# Questions about an antibody interface with CD630_12830

The target is the UPF0297 protein CD630_12830.

Target sequence: MEKDLDYTMKFEGIPEDRMSVGDTIDFVYKALVEKGYNPINQIIGYLLSGDSSYITSHKNARAIIKKFERDEILEEVITHYLNRK

Starting antibody Fv: VH: EVQLVESGAEVKKPGSSVKVSCKASGDTSSSLLFSWVRQAPGQGLEWMGGIDSTFGFINYAQKFQGRVTITADESTSTAYMELSSLRSEDTAVYYCARIESTRLRSGSIATFMGVWGQGTTVTVSS VL: QSALTQPASVSGSLGQSVTISCTGSSSNIGIGNSVSWYQQHPGKAPNLMIYDTNRASGVSNRFSGSKSGNTASLTISGLQAEDEADYYCSSDEALPDDVFGGGTKLTVL

Folding the sequences together gives this model.
Amino acid sequence: MEKDLDYTMKFEGIPEDRMSVGDTIDFVYKALVEKGYNPINQIIGYLLSGDSSYITSHKNARAIIKKFERDEILEEVITHYLNRK
Amino acid sequence: EVQLVESGAEVKKPGSSVKVSCKASGDTSSSLLFSWVRQAPGQGLEWMGGIDSTFGFINYAQKFQGRVTITADESTSTAYMELSSLRSEDTAVYYCARIESTRLRSGSIATFMGVWGQGTTVTVSS
Amino acid sequence: QSALTQPASVSGSLGQSVTISCTGSSSNIGIGNSVSWYQQHPGKAPNLMIYDTNRASGVSNRFSGSKSGNTASLTISGLQAEDEADYYCSSDEALPDDVFGGGTKLTVL
Repeated sequence: MEKDLDYTMKFEGIPEDRMSVGDTIDFVYKALVEKGYNPINQIIGYLLSGDSSYITSHKNARAIIKKFERDEILEEVITHYLNRK
Repeated sequence: EVQLVESGAEVKKPGSSVKVSCKASGDTSSSLLFSWVRQAPGQGLEWMGGIDSTFGFINYAQKFQGRVTITADESTSTAYMELSSLRSEDTAVYYCARIESTRLRSGSIATFMGVWGQGTTVTVSS
Repeated sequence: QSALTQPASVSGSLGQSVTISCTGSSSNIGIGNSVSWYQQHPGKAPNLMIYDTNRASGVSNRFSGSKSGNTASLTISGLQAEDEADYYCSSDEALPDDVFGGGTKLTVL
């Protein structure tokens, strides 16, 4: 499972119900870019306000990002950053 | 109850710029989501851009990118839209609107323009 | 971004019902989107009538909104002369962006 997760994070077509927090962030980022938004701004707006209207509904990204609690998303981002070395 | 009051009508020459203000007043706390929409004579509504001044996010419609600048002053609850390099085709009524969000019974969020300014007529003539 | 498609005009007789459609794509009118409707009389600013399927404050219950698939609909029952106006749909993109339909002129016969 862990090996498959690392490998599958680089492939499109991962089912929504198997997406990690990292997969979710990547998917939502791409959906926002495709619609012409600054994806960092929109994700920050959502995380700070709790208003999912900052996330596009393109490719169901608005619903997909809501599958995780905002503190779970923040924990993943902070942990990843702190462990990048 | 919130009201949006726009600056007065303007007559401009081609090549110049216009800056329209939109002041929010009434019983609002500082509402910080503004949209700018224009309407040429006999035409439909055209979104120009918007600002979320809480986070400093600004986005412009591609058609106006490079000619429009949207700003806001939180201390006065006032948004501004400046359109440069004016042409006769820019003759229009320019509206500001406050973007609002509400939670629906479904749990989803709806966004909409709940309050509109009275409109600012900008006439561009040679 | 994808345009929202409205008929250019619709008409109905006093006391009848009319429906104005607003068709988009799954990316602007779908499960996760809300659609709002605005009424505009000549020389006046637009006025919010419907947000998603709810009437804005003070709007007559003759106005109702619905959404199915990639099409939102505004239905006006019991047509009155003052209902003659332009009607615009709008879908929420991501804040602060919006998309408008081309508008529909309603004529009351």

The site spans helices and loops, including target Y37, D51, Y54 and R62. HC and LC mark the antibody's heavy and light chains, each numbered sequentially. All structures and binding outcomes here are computed by a model rather than measured.

## CDR-L3 and CDR-H2

Problem 1. Suppose LC A94I enters the starting design. What happens to binding?

Solution. Probably little, so the start remains the current lead. Alanine contacts target Y37 and Y54, with a backbone hydrogen bond to Y37. Isoleucine loses that bond but also reaches Q42, I55 and T56, perhaps an even trade.

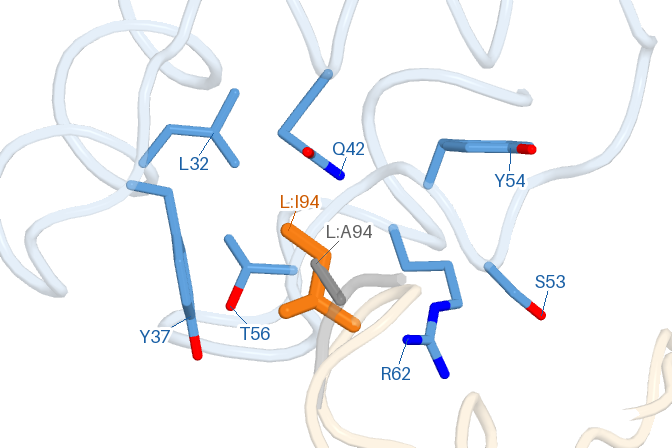
LC A94I near target Y37, Q42 and Y54, with the old side chain gray, the new orange and the target blue. Each close-up shows one of several predicted models, with close polar atoms joined by dashes; some don't hold up in repeat predictions, and the text doesn't count them.

Problem 2. How does LC D97G affect recognition?

Solution. Predicted recognition is essentially the same, and the lead stands. Glycine gives up most of aspartate's contact with target Y37, but HC N59 now meets that ring and may compensate.

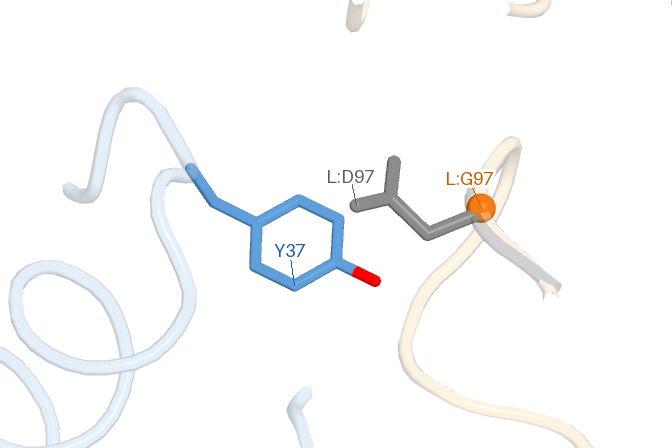
LC D97G beside target Y37, with the old binder laid onto the new pose.

Problem 3. How should HC F57I rank against the current lead?

Solution. Above it in predicted binding, so it becomes the lead. Isoleucine keeps phenylalanine's contacts with target N41 and Y54 and drops G45. A smaller, branched side chain may fit this helix more comfortably.

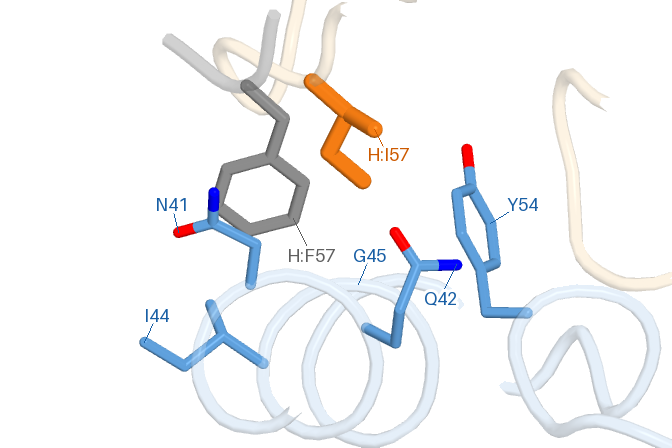
HC F57I near target N41, G45 and Y54.

Problem 4. Does HC I109Y/LC A94V make a weaker binder?

Solution. No, a stronger one is predicted, and both substitutions carry forward. At HC 109, a glancing isoleucine becomes a tyrosine resting against target G50 and D51. LC V94 loses the backbone bond to target Y37 but extends packing from Y37 to Q42, Y54, I55 and T56. Either substitution could account for the gain.

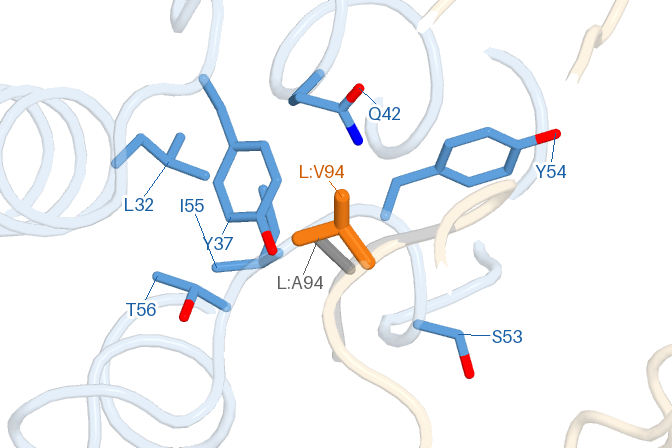
LC A94V among target Y37, Q42, Y54, I55 and T56.

Problem 5. Would HC D52Y hurt binding?

Solution. Yes, it is predicted to hurt badly and is dropped. Aspartate lies against target Y54 and hydrogen-bonds to it. The variant cannot be placed reliably, so crowding by the larger ring is only a possibility.

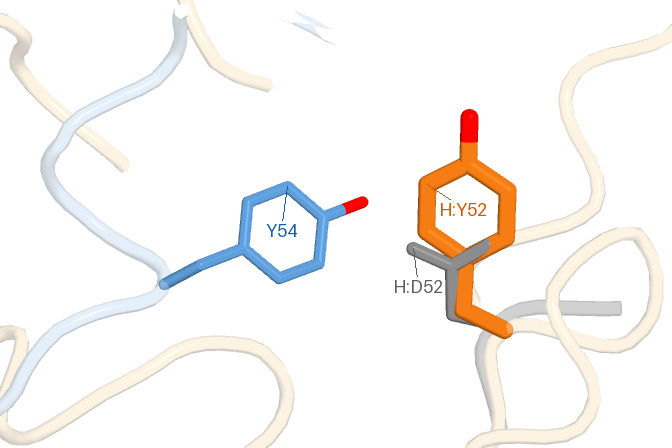
HC D52Y beside target Y54.

Problem 6. Suppose we introduce HC G56R/LC E93T. What happens?

Solution. Binding would probably weaken sharply, so the lead holds. In the lead, HC G56 grazes target N41, while LC E93 hydrogen-bonds to target Y37 and, through its backbone, R62. The variant's pose is too uncertain to show which substitution is responsible.

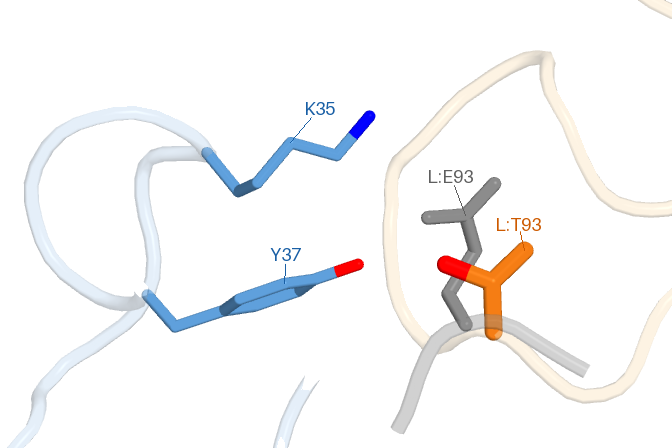
LC E93T near target K35 and Y37, with the variant laid onto the earlier design's pose.

## Around target D51 and R62

Problem 7. What does HC Y109T do to recognition?

Solution. Predicted recognition suffers, and tyrosine stays. Its ring covers target G50 and D51, whereas threonine only skims D51, S52 and S53. A new hydrogen bond from LC S27 to target H58 apparently cannot make up for the looser contact here.

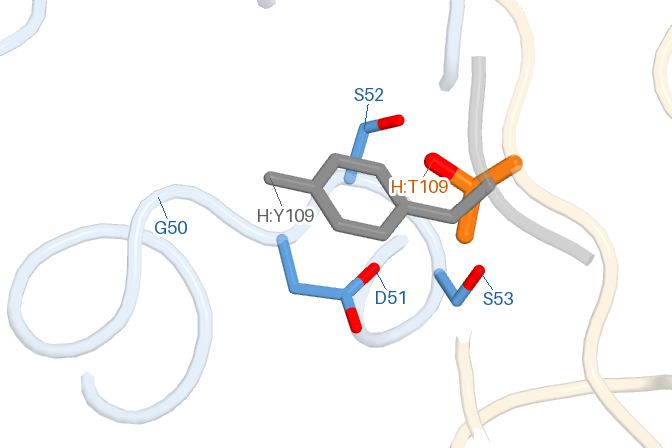
HC Y109T near target G50, D51, S52 and S53.

Problem 8. Where does HC S101G/G107S rank against the current lead?

Solution. Far below in predicted binding, so neither is kept. HC S101 hydrogen-bonds to target D51, while glycine finds no stable contact. HC 107 just brushes target K66 either way. The lost hydroxyl is a plausible cause, though moving a glycine could also reshape the loop.

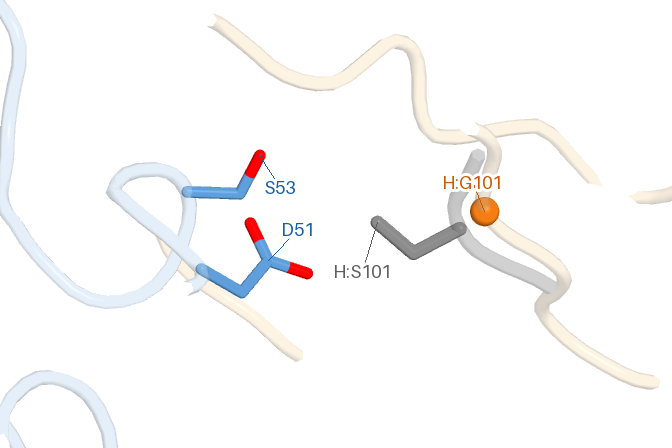
HC S101G near target D51 and S53.

Problem 9. Does LC D92S weaken the binder?

Solution. No, predicted binding is much stronger, and this becomes the lead. Aspartate forms a salt bridge with target R62, which serine hardly reaches. Elsewhere, HC N59 gains contact with target Y37, and LC I31 with target S57. Burying the charge may cost more than the bridge repays, but the contacts alone do not explain so large a gain.

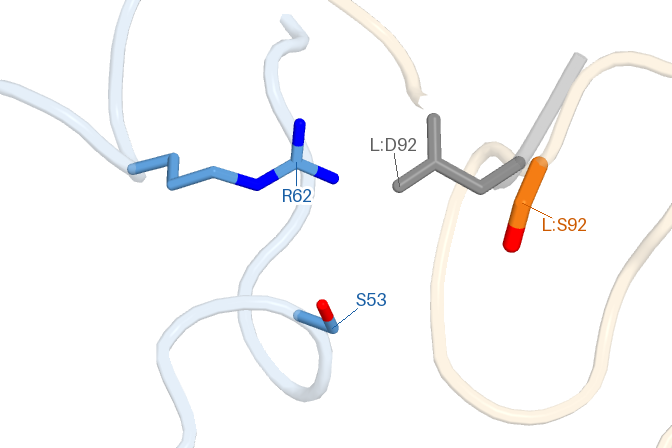
LC D92S near target S53 and R62.

## Target Y54 and the neighbouring helix

Problem 10. Would HC D52E/LC L95H hurt how the antibody sticks?

Solution. Yes, it is predicted to hurt, and the lead is unchanged. Glutamate still touches target Y54 but loses aspartate's hydrogen bond. Histidine keeps leucine's packing and its backbone bonds to target Q42 and S53, adding a bond to D51, while LC V94 loses contact with target Q42. The losses may outweigh the new bond, though this round cannot separate the substitutions.

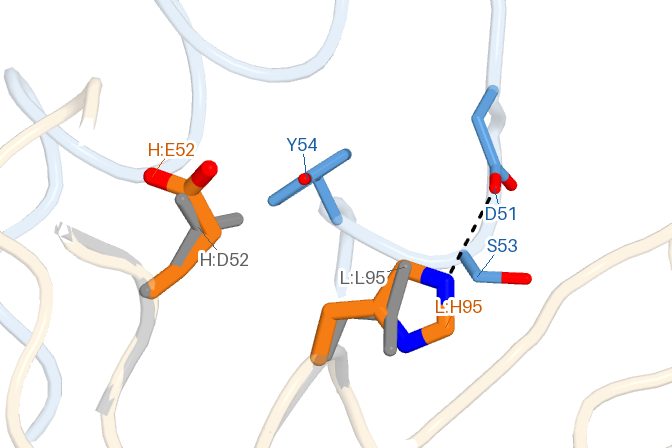
HC D52E/LC L95H near target D51, S53 and Y54.

Problem 11. Suppose HC D52Y is made in this newer lead. What follows?

Solution. Binding would likely weaken greatly again, so aspartate stays. Tyrosine touches target Y54 without the hydrogen bond, while LC I31 loses target N60 and LC V94 loses target Q42. Together with the glutamate round, this suggests a need for a short hydrogen-bond acceptor.

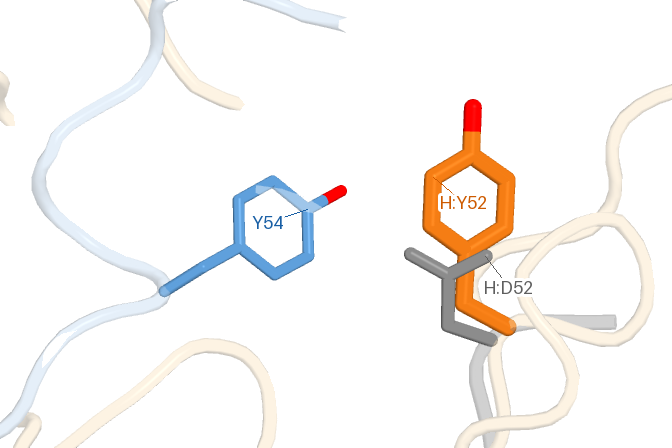
HC D52Y next to target Y54.

Problem 12. How does recognition respond to HC G56D?

Solution. It looks essentially the same in the model, and glycine remains. Both residues hydrogen-bond to target N41 through the backbone, which may explain why the added side chain matters little.

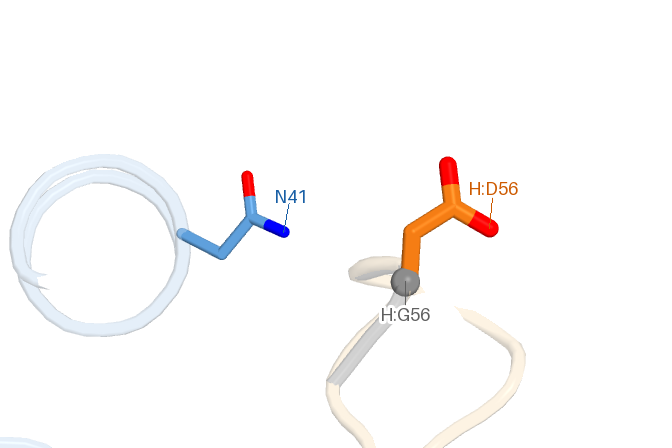
HC G56D beside target N41.

Problem 13. How should HC F55T/LC N33W rank against the current lead?

Solution. Far below in predicted binding, and the pair is dropped. Phenylalanine spans target G45, L48, S49 and Y54; threonine retains only L48. Tryptophan forfeits asparagine's hydrogen bonds to target S57 and R62. HC D52, G56 and I57 also lose contacts, and new polar contacts from LC G32 and E93 seem insufficient. Either substitution could be responsible.

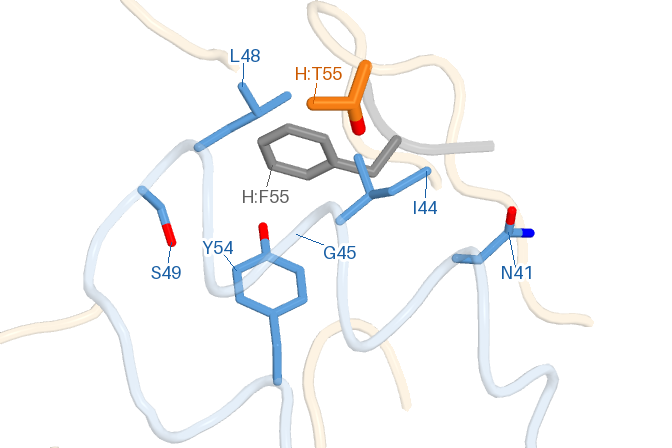
HC F55T near target G45, L48, S49 and Y54.

## The target stretch from G50 to R62

Problem 14. Does LC I31S make a weaker binder?

Solution. No, predicted binding is about unchanged, and the lead stays. Isoleucine rests against target S57 and N60, while serine merely grazes S57, so this packing appears dispensable.

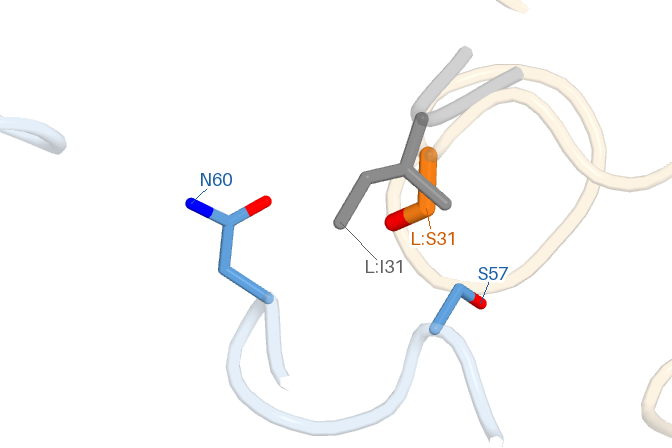
LC I31S near target S57 and N60.

Problem 15. Would HC S101T hurt binding?

Solution. No real effect is expected, and serine is retained. Both side chains hydrogen-bond to target D51, suggesting that the hydroxyl matters and an extra methyl is tolerated.

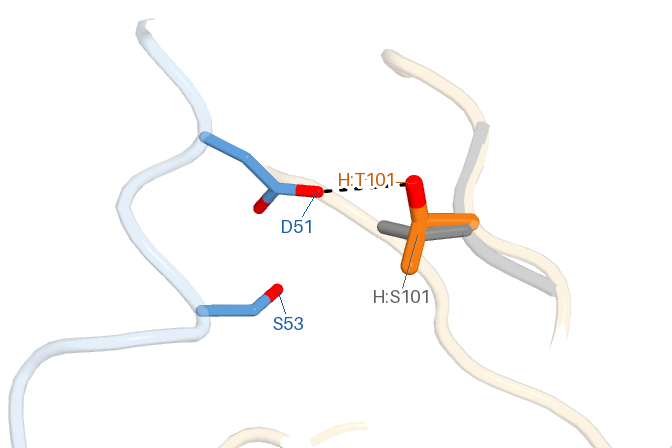
HC S101T near target D51 and S53.

Problem 16. Suppose HC F55L/LC E93S is introduced. What happens to binding?

Solution. It would probably weaken greatly, so the lead holds. Leucine keeps target L48 and Y54 but misses G45 and S49. Serine keeps the backbone bond to target R62 but loses glutamate's bond to T56 and its packing against K35 and Y37. Neighbouring CDR-H2 contacts vanish as in round 13, hinting that HC F55 braces its loop, though neither round isolates it.

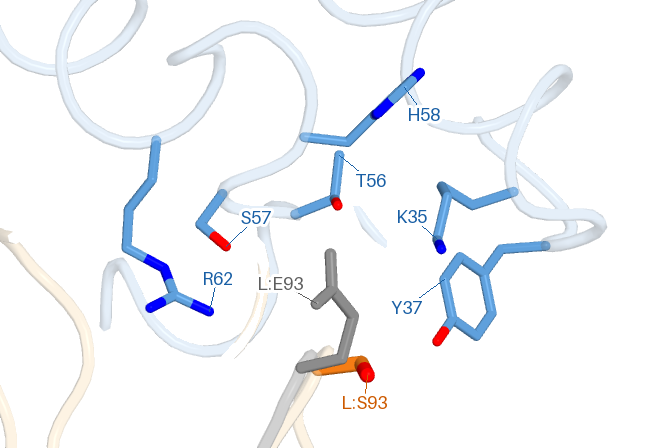
LC E93S near target K35, Y37, T56 and R62.

Problem 17. What is the effect of HC Y109S on recognition?

Solution. Predicted recognition is essentially the same, and tyrosine stays. Its packing and its hydrogen bond to the target G50 backbone give way to a serine bond with target D51, while HC R103 takes over the G50 bond. Threonine, in an earlier lead, gains neither bond, so engaging this loop may matter more than having a ring.

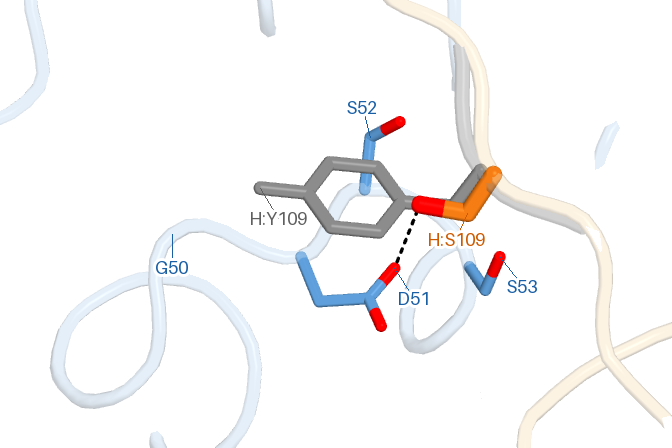
HC Y109S near target G50, D51, S52 and S53.

## The whole interface

The best design comes from round 9, carries HC F57I/I109Y and LC D92S/A94V, and is predicted to bind far better than the start, with a confidently modelled interface.

Its sequence: VH: EVQLVESGAEVKKPGSSVKVSCKASGDTSSSLLFSWVRQAPGQGLEWMGGIDSTFGIINYAQKFQGRVTITADESTSTAYMELSSLRSEDTAVYYCARIESTRLRSGSYATFMGVWGQGTTVTVSS VL: QSALTQPASVSGSLGQSVTISCTGSSSNIGIGNSVSWYQQHPGKAPNLMIYDTNRASGVSNRFSGSKSGNTASLTISGLQAEDEADYYCSSSEVLPDDVFGGGTKLTVL

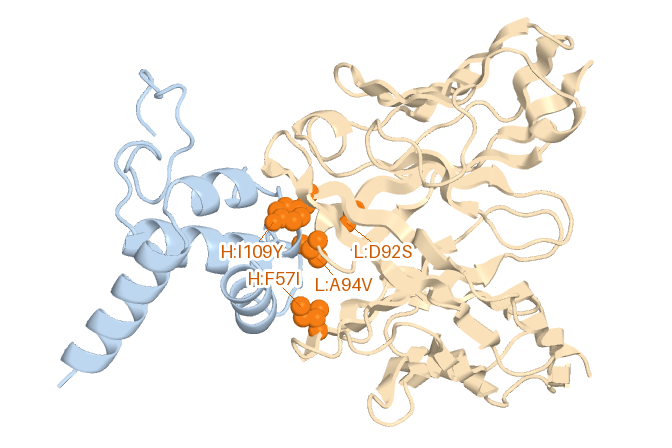
The final complex, with the target pale blue, the binder pale orange and side chains that differ from the start as orange spheres.

What does this target want? Around target Y54 and the adjacent helix, the predictions favor a short acceptor at HC D52, a branched hydrophobe at HC I57 and probably an aromatic ring at HC F55. At target G50 and D51, they favor a hydroxyl at HC 101 and tyrosine or serine at HC 109.

In CDR-L3, they favor small, neutral LC S92 beside LC E93, V94 and L95, which supply packing and hydrogen bonds, although those three side chains' individual contributions remain uncertain.

They argue against aspartate at LC 92 despite its salt bridge, larger residues at HC 52 and threonine at HC 109. Paired substitutions also counsel caution about shrinking HC F55, HC S101 or LC E93, and about bulky replacements for HC G56 or LC N33.